Designing a minibinder against a Bacillota DnaA N-terminal domain-containing protein

Target sequence, possibly one domain of the protein: MFFDKLFKKKPNEKAIRKFWAEFESRADLFADILQKEEEDGEDFLWMEGMVRKSLKLCVLDSSVGFAFHFERNRDPVRLVFSTKGDDYLRAVGEKLTEYYPQSLSDKIQFAVEE

Starting binder, 66 residues: ESRRLRILRSNVNFARSQGMPLGDAEALRREIEAVAAKTDDGEEKAAYHEVLKALNDYIDRLKAQQ

Modelled complex:
Amino acid sequence: MFFDKLFKKKPNEKAIRKFWAEFESRADLFADILQKEEEDGEDFLWMEGMVRKSLKLCVLDSSVGFAFHFERNRDPVRLVFSTKGDDYLRAVGEKLTEYYPQSLSDKIQFAVEE
Amino acid sequence: ESRRLRILRSNVNFARSQGMPLGDAEALRREIEAVAAKTDDGEEKAAYHEVLKALNDYIDRLKAQQ
Repeated sequence: MFFDKLFKKKPNEKAIRKFWAEFESRADLFADILQKEEEDGEDFLWMEGMVRKSLKLCVLDSSVGFAFHFERNRDPVRLVFSTKGDDYLRAVGEKLTEYYPQSLSDKIQFAVEE
Repeated sequence: ESRRLRILRSNVNFARSQGMPLGDAEALRREIEAVAAKTDDGEEKAAYHEVLKALNDYIDRLKAQQ
């Protein structure tokens, strides 16, 4: 049993709530980019950078690094958070799901994957 | 409103709510100033100036903390 796995840190719920508030404030802009722009375009890359910076504030203790991607082959599009088999990231993903605002359900959905 | 204005406003809002290093905030200010100067539409130009007011307030607060 590895020492780090025994003493895992808990997700920062305040940071996660703030993440969703900030994401919600930009959701119309993000949805517009997700519907219209190429993935190598400036606006798409800006959006990915913004989401990455915002998520990083929720996962500051991750030694594994987190990942995410957008599923654009559906309506509504979906933000997918990847836990990468890490117990801390799984706990973060669970809290992200719990605090996901229902107001976004028609714009950008959320899911967690391994 | 133009996509560019929405993006630049979002960057300033992020800086104010989540933080941004002073150097990055000053670079952002220069970018917004340049775009505002090139904008002919009066309503959009005014919106850039509103965004600049918020960013200047943030930059002033950072400098006061030094």

The site is a mostly helical surface of the target. It includes an acidic patch (D32, E37, D43), hydrophobic side chains (L29, I33, W46, M50, L57) and other charged residues (K18, E22, R26, K53). The starting binder lays its first helix across it. Every structure and binding outcome here comes from computation, and none is measured.

Each round makes one mutation in the template, meaning the best binder so far, beginning with the starting design.

Round 1. Q: Binder R29, in helix 2, has no lasting contact with the target. What does R29K do? A: Predicted affinity is about the same, and the template stays. The lysine also makes no stable contact, which probably explains the indifference. Contacts gained elsewhere, including a salt bridge from binder R4 to target E42, bring no clear benefit.

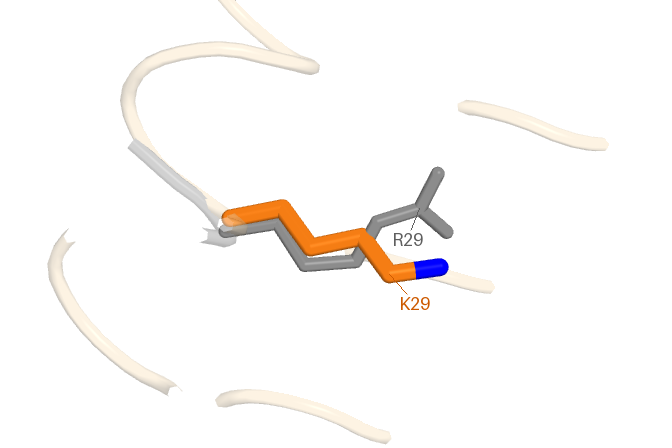
R29K is shown with the old side chain gray and the new one orange; target residues, blue in close-ups, are too distant to appear here. Only one of the repeated predictions is pictured each time, with dashes for its possible hydrogen bonds; some don't hold up in repeat predictions, and the text doesn't count them.

Round 2. Q: Binder S10, in helix 1, rests against target W46. How does S10N fare? A: Predicted affinity decreases sharply, and the mutation is dropped. The binder can no longer be placed reliably on the target. Asparagine is larger than serine and may not fit beside the tryptophan ring.

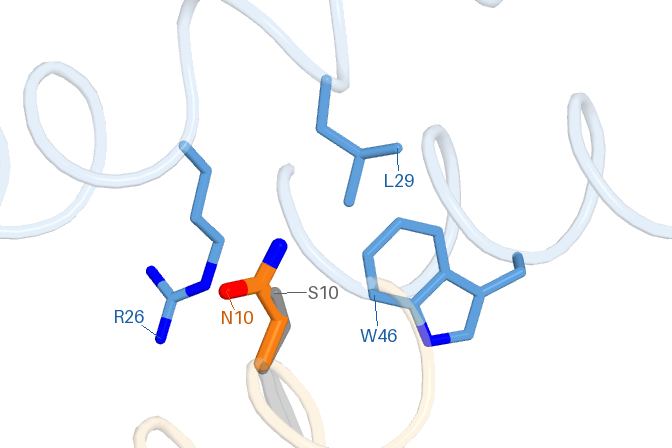
S10N is laid onto the template's pose, with target R26, L29 and W46.

Round 3. Q: Binder F14, in helix 1, lies against target M50. What happens when F14Y adds a hydroxyl to its ring? A: The mutation is predicted to diminish binding, so phenylalanine stays. Tyrosine touches target M50 and K53, but binder S17 loses its hydrogen bonds to target K18 and E22, and binder Q18 loses contact with target K18. Accommodating the hydroxyl may shift this end of the helix.

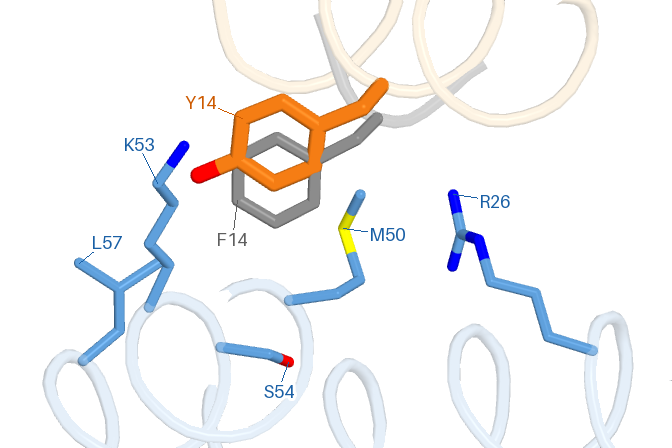
F14Y appears with target R26, M50, K53, S54 and L57.

Round 4. Q: Binder R3, early in helix 1, forms salt bridges with target D32, E37 and D43 and touches I33. What follows from R3E? A: Predicted affinity decreases greatly, and arginine is retained. No dependable bound arrangement emerges. The likely cause is that a negative side chain faces the acidic patch, turning attraction into repulsion.

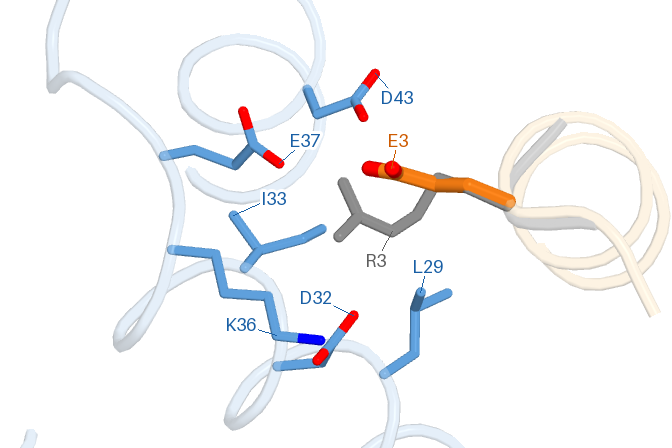
R3E is overlaid on the template's pose, near target D32, I33, K36, E37 and D43.

Round 5. Q: Binder N11, midway along helix 1, hydrogen-bonds to target W46. What is the effect of N11M? A: It is predicted to diminish binding severely and is discarded. Methionine lies against target W46 and M50, but the hydrogen bond is gone and binder S10 loses its contact with W46. Hydrophobic contact apparently cannot replace the polar interaction, even with new salt bridges from binder R4 to target E42 and D43.

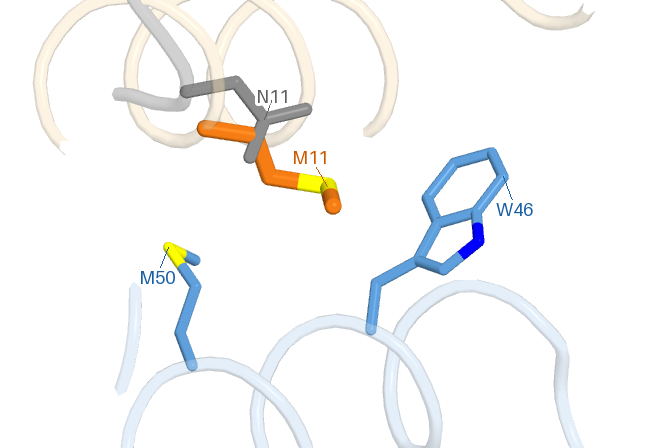
N11M is drawn beside target W46 and M50.

Round 6. Q: Binder Q18, late in helix 1, touches target K18 and L57. How does Q18E compare? A: Predicted affinity decreases steeply, leaving the template unchanged. The modelled complex is too uncertain to read contacts from. Although glutamate could in principle pair with target K18, repulsion from nearby target E22 may dominate.

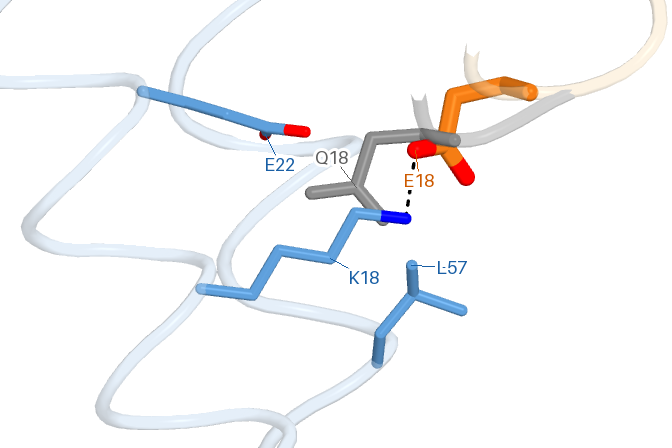
Q18E is shown with target K18, E22 and L57.

Round 7. Q: F14G removes the binder ring that rests on target M50. What is the result? A: Predicted affinity decreases, and glycine is not adopted. Position 14 no longer holds a target contact, and binder S17 loses its hydrogen bonds to target K18 and E22. New ones, from binder S10 to target R26 and binder Q18 to target E22, seem not to make up the loss. Glycine may also loosen the helix.

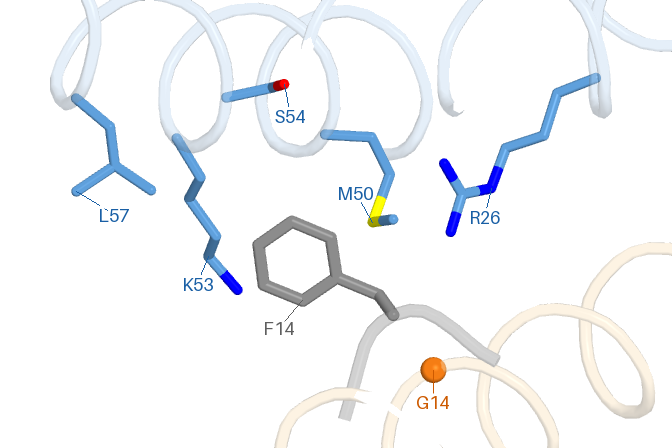
F14G appears among target R26, M50, K53, S54 and L57.

Round 8. Q: Q18K puts a lysine where the binder's glutamine meets target K18 and L57. Which way does the prediction go? A: The mutation is predicted to diminish binding greatly and is set aside. The binder finds no convincing placement, so contacts cannot explain the result. Perhaps lysine's compact charge is repelled by target K18 without pairing well with target E22.

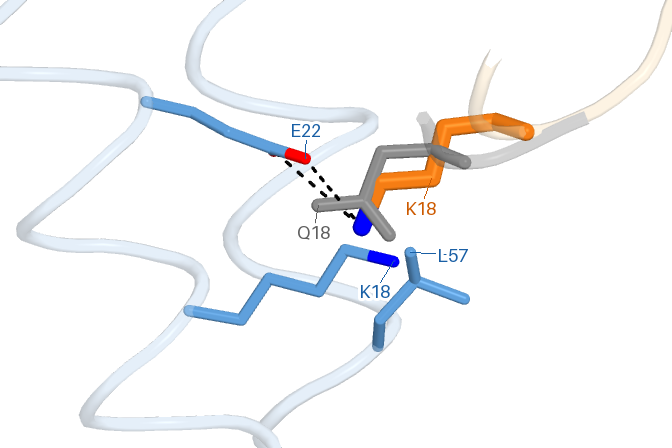
Binder mutation Q18K is drawn with target K18, E22 and L57.

Round 9. Q: N11Q lengthens the binder amide that hydrogen-bonds to target W46. What does the extra carbon do? A: Predicted affinity decreases, so asparagine remains. Glutamine keeps the hydrogen bond and also leans on the ring, while binder S10 and F14 gain contacts with target R26. These gains do not explain the decline, though the longer chain may hold the bond in a less comfortable geometry.

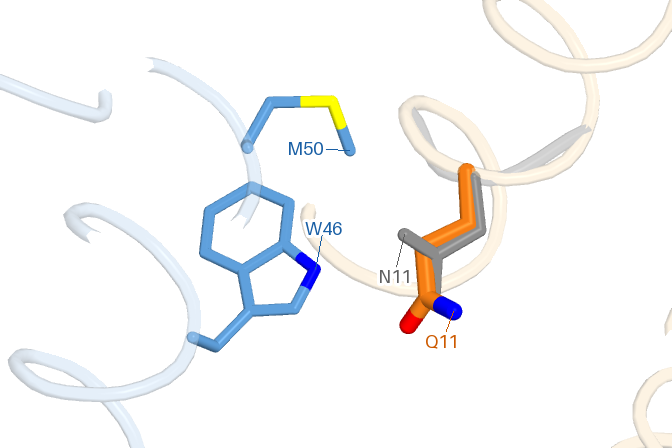
N11Q is shown next to target W46 and M50.

Round 10. Q: S10L offers target W46 a hydrophobic neighbor in place of the binder's serine. How does it perform? A: There is a large decrease in predicted affinity, and serine stays. No trustworthy binding pose is found. With polar asparagine and nonpolar leucine both faring badly, limited room is the likeliest explanation.

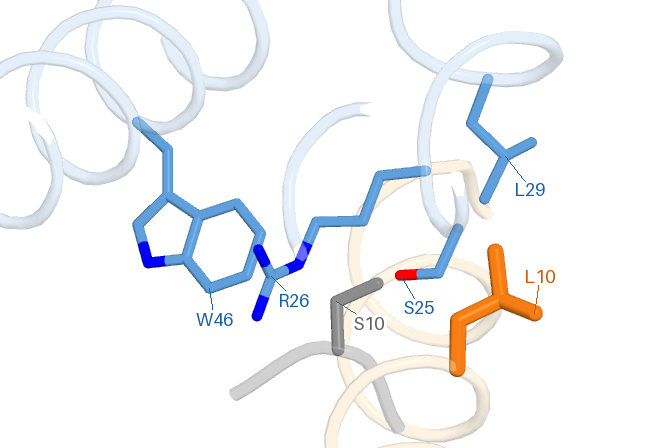
S10L appears with target S25, R26, L29 and W46.

Round 11. Q: F14L exchanges the binder's aromatic contact with target M50 for a branched aliphatic side chain. What happens? A: Predicted affinity decreases sharply, and the template is kept. The binder's position on the target becomes uncertain. Hydrophobicity alone seems insufficient here, and the reach and flat shape of phenylalanine may matter.

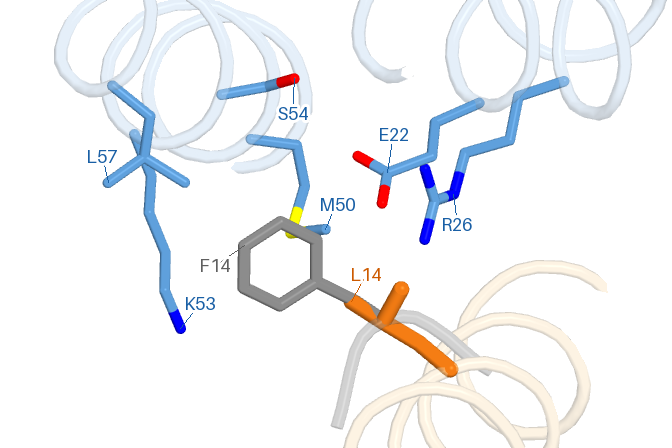
F14L is drawn with target E22, R26, M50, K53, S54 and L57.

Round 12. Q: Binder R6, in helix 1, lies against target L29. What does R6F change? A: Predicted affinity holds roughly steady, and the mutation is not carried forward. Phenylalanine touches target L29 and R26. Other contacts shift both ways: binder S10 gains target R26, for example, while binder R3 loses target I33 and binder I7 loses target D43. Either a ring or arginine's hydrocarbon stem seems able to cover L29.

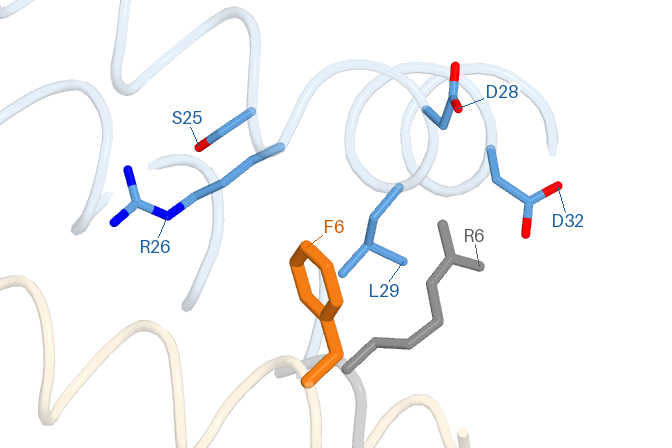
R6F is shown among target S25, R26, D28, L29 and D32.

Round 13. Q: Q18R places arginine where the binder's glutamine touches target K18 and L57. How does it fare? A: Predicted affinity increases greatly, and the Q18R design becomes the template. Arginine keeps both contacts and adds a salt bridge to target E22, while binder N11 gains packing against target W46. The bridge appears to outweigh the nearby positive charge of target K18. Arginine's longer reach and broad guanidinium group may allow a pairing that lysine cannot manage.

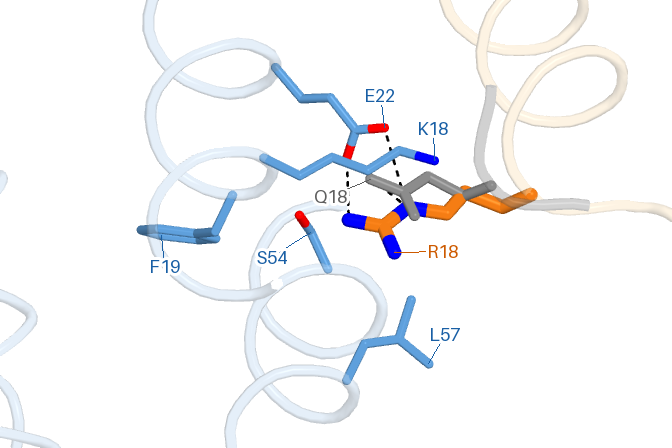
Q18R appears with target K18, F19, E22, S54 and L57.

Round 14. Q: In the Q18R template, binder F14 touches target M50 and K53. What does F14L do in this setting? A: It is predicted to diminish binding strongly and is left out. Leucine keeps M50 but loses K53, and binder S17 loses its hydrogen bond to target E22. Although binder R18 gains a hydrogen bond to target S54, the smaller side chain probably seats this part of the helix less well.

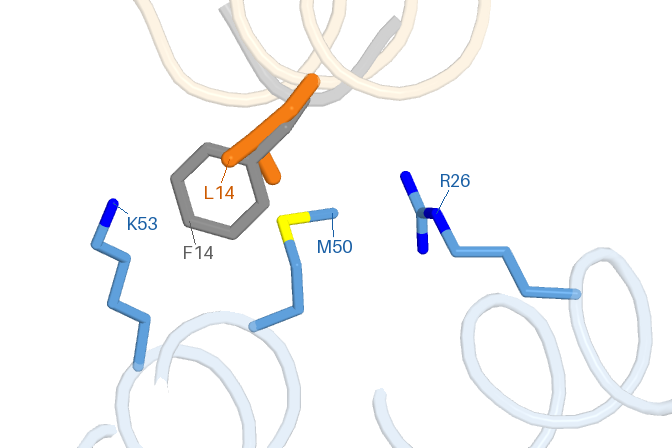
F14L is drawn beside target R26, M50 and K53.

Round 15. Q: Binder I7, in helix 1, sits against target D43 and W46. What comes of I7E? A: Predicted affinity decreases by a wide margin, so isoleucine is retained. The prediction settles on no reliable complex. Glutamate probably takes nonpolar cover away from W46 while bringing a negative charge close to D43.

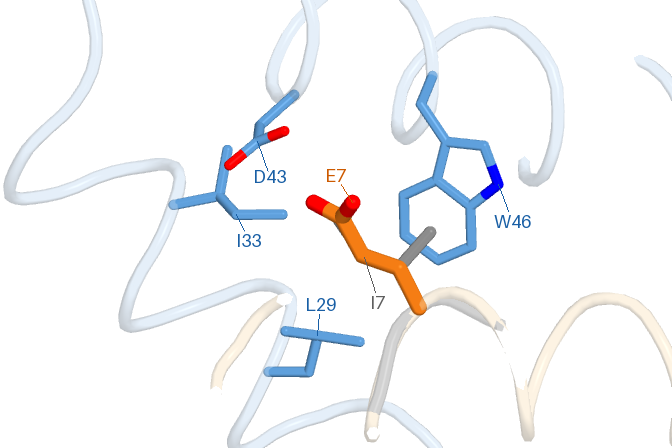
I7E is laid onto the template's pose, with target L29, I33, D43 and W46.

Round 16. Q: Binder N11 now both hydrogen-bonds to target W46 and rests against it. What is the effect of N11D? A: The mutation is predicted to boost binding and joins Q18R in the template. Aspartate makes the same contacts, so they alone do not explain the gain. It preserves asparagine's length, and its carboxylate may be a stronger acceptor for the tryptophan's ring NH.

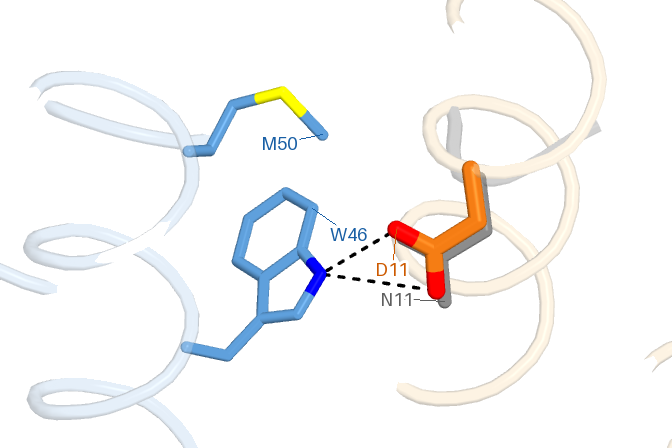
N11D is shown with target W46 and M50.

Round 17. Q: With D11 and R18 in the binder, F14 still touches target M50 and K53. How does F14L compare here? A: Predicted affinity again decreases sharply, and phenylalanine stays. Leucine reaches only M50, and binder S17 loses hydrogen bonds to target K18 and E22. The same outcome on three templates suggests that the preference for the ring is local and survives improvements nearby.

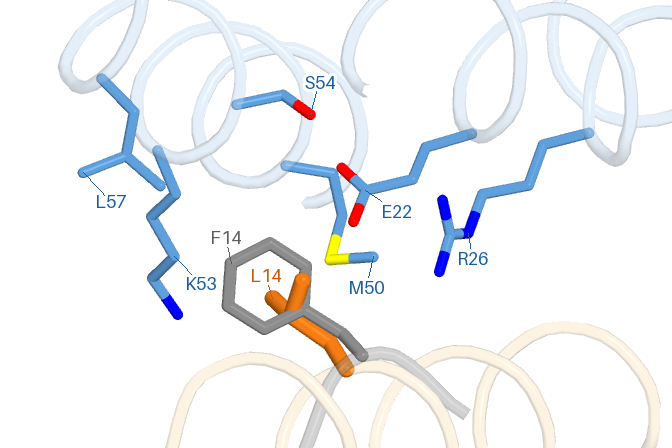
F14L appears among target E22, R26, M50, K53, S54 and L57.

Round 18. Q: Binder L22, in helix 2, makes no persistent target contact. What does trimming it with L22A do? A: Predicted affinity is essentially unchanged, and the template keeps leucine. Alanine likewise stays off the target, and no other interface contact changes, so this side chain probably contributes little to the interaction.

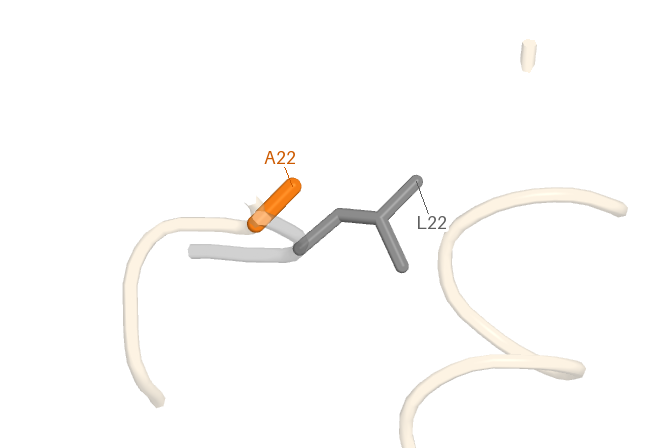
L22A is shown with no target residue near enough to draw.

Round 19. Q: Binder K63, in helix 3, has no stable partner on the target. What happens when K63M removes its charge? A: Predicted affinity stays about level, and the mutation is not taken up. Methionine finds no partner either, presumably because the position is too far from the site.

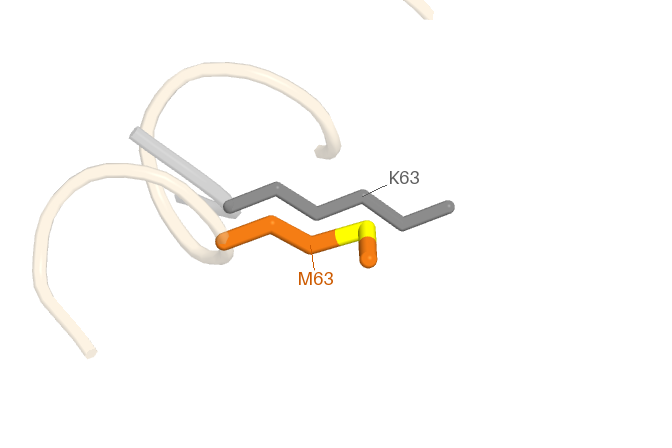
K63M is shown with no target residue within drawing range.

The best design overall carries N11D and Q18R, and its predicted affinity is far higher than that of the starting binder.

Final sequence: ESRRLRILRSDVNFARSRGMPLGDAEALRREIEAVAAKTDDGEEKAAYHEVLKALNDYIDRLKAQQ

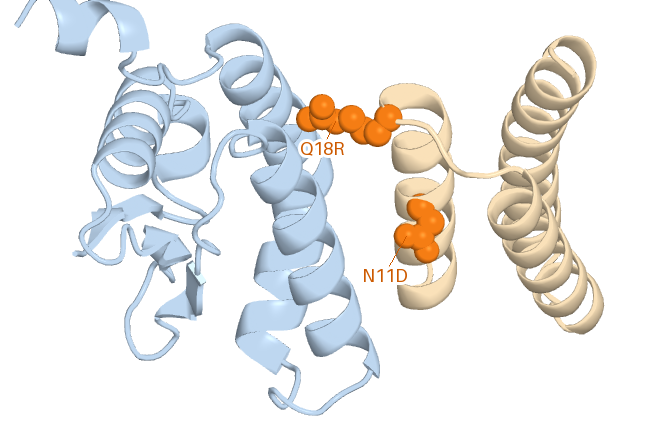
The whole final complex is shown with the target pale blue, the binder pale orange and the side chains from N11D and Q18R as orange spheres.

Against this target, the predictions favor a binder whose first helix carries the interface, with an arginine near each end. Binder R3 pairs with target D32, E37 and D43, while binder R18 pairs with target E22 and lies along K18 and L57. Between them, the favored surroundings for target W46 are hydrophobic I7, small S10 and a short hydrogen-bond acceptor at binder position 11, where aspartate does best of those tried. Phenylalanine is preferred at position 14, against target M50 and K53, where it may also help binder S17 keep its hydrogen bonds to target K18 and E22.

The predictions disfavor glutamate at binder positions 3, 7 and 18, lysine at 18, larger side chains at 10, longer ones at 11, and tyrosine, leucine or glycine at 14. Position 6 accepts arginine or phenylalanine, and the mutations tried in helices 2 and 3 leave predicted affinity about where it is.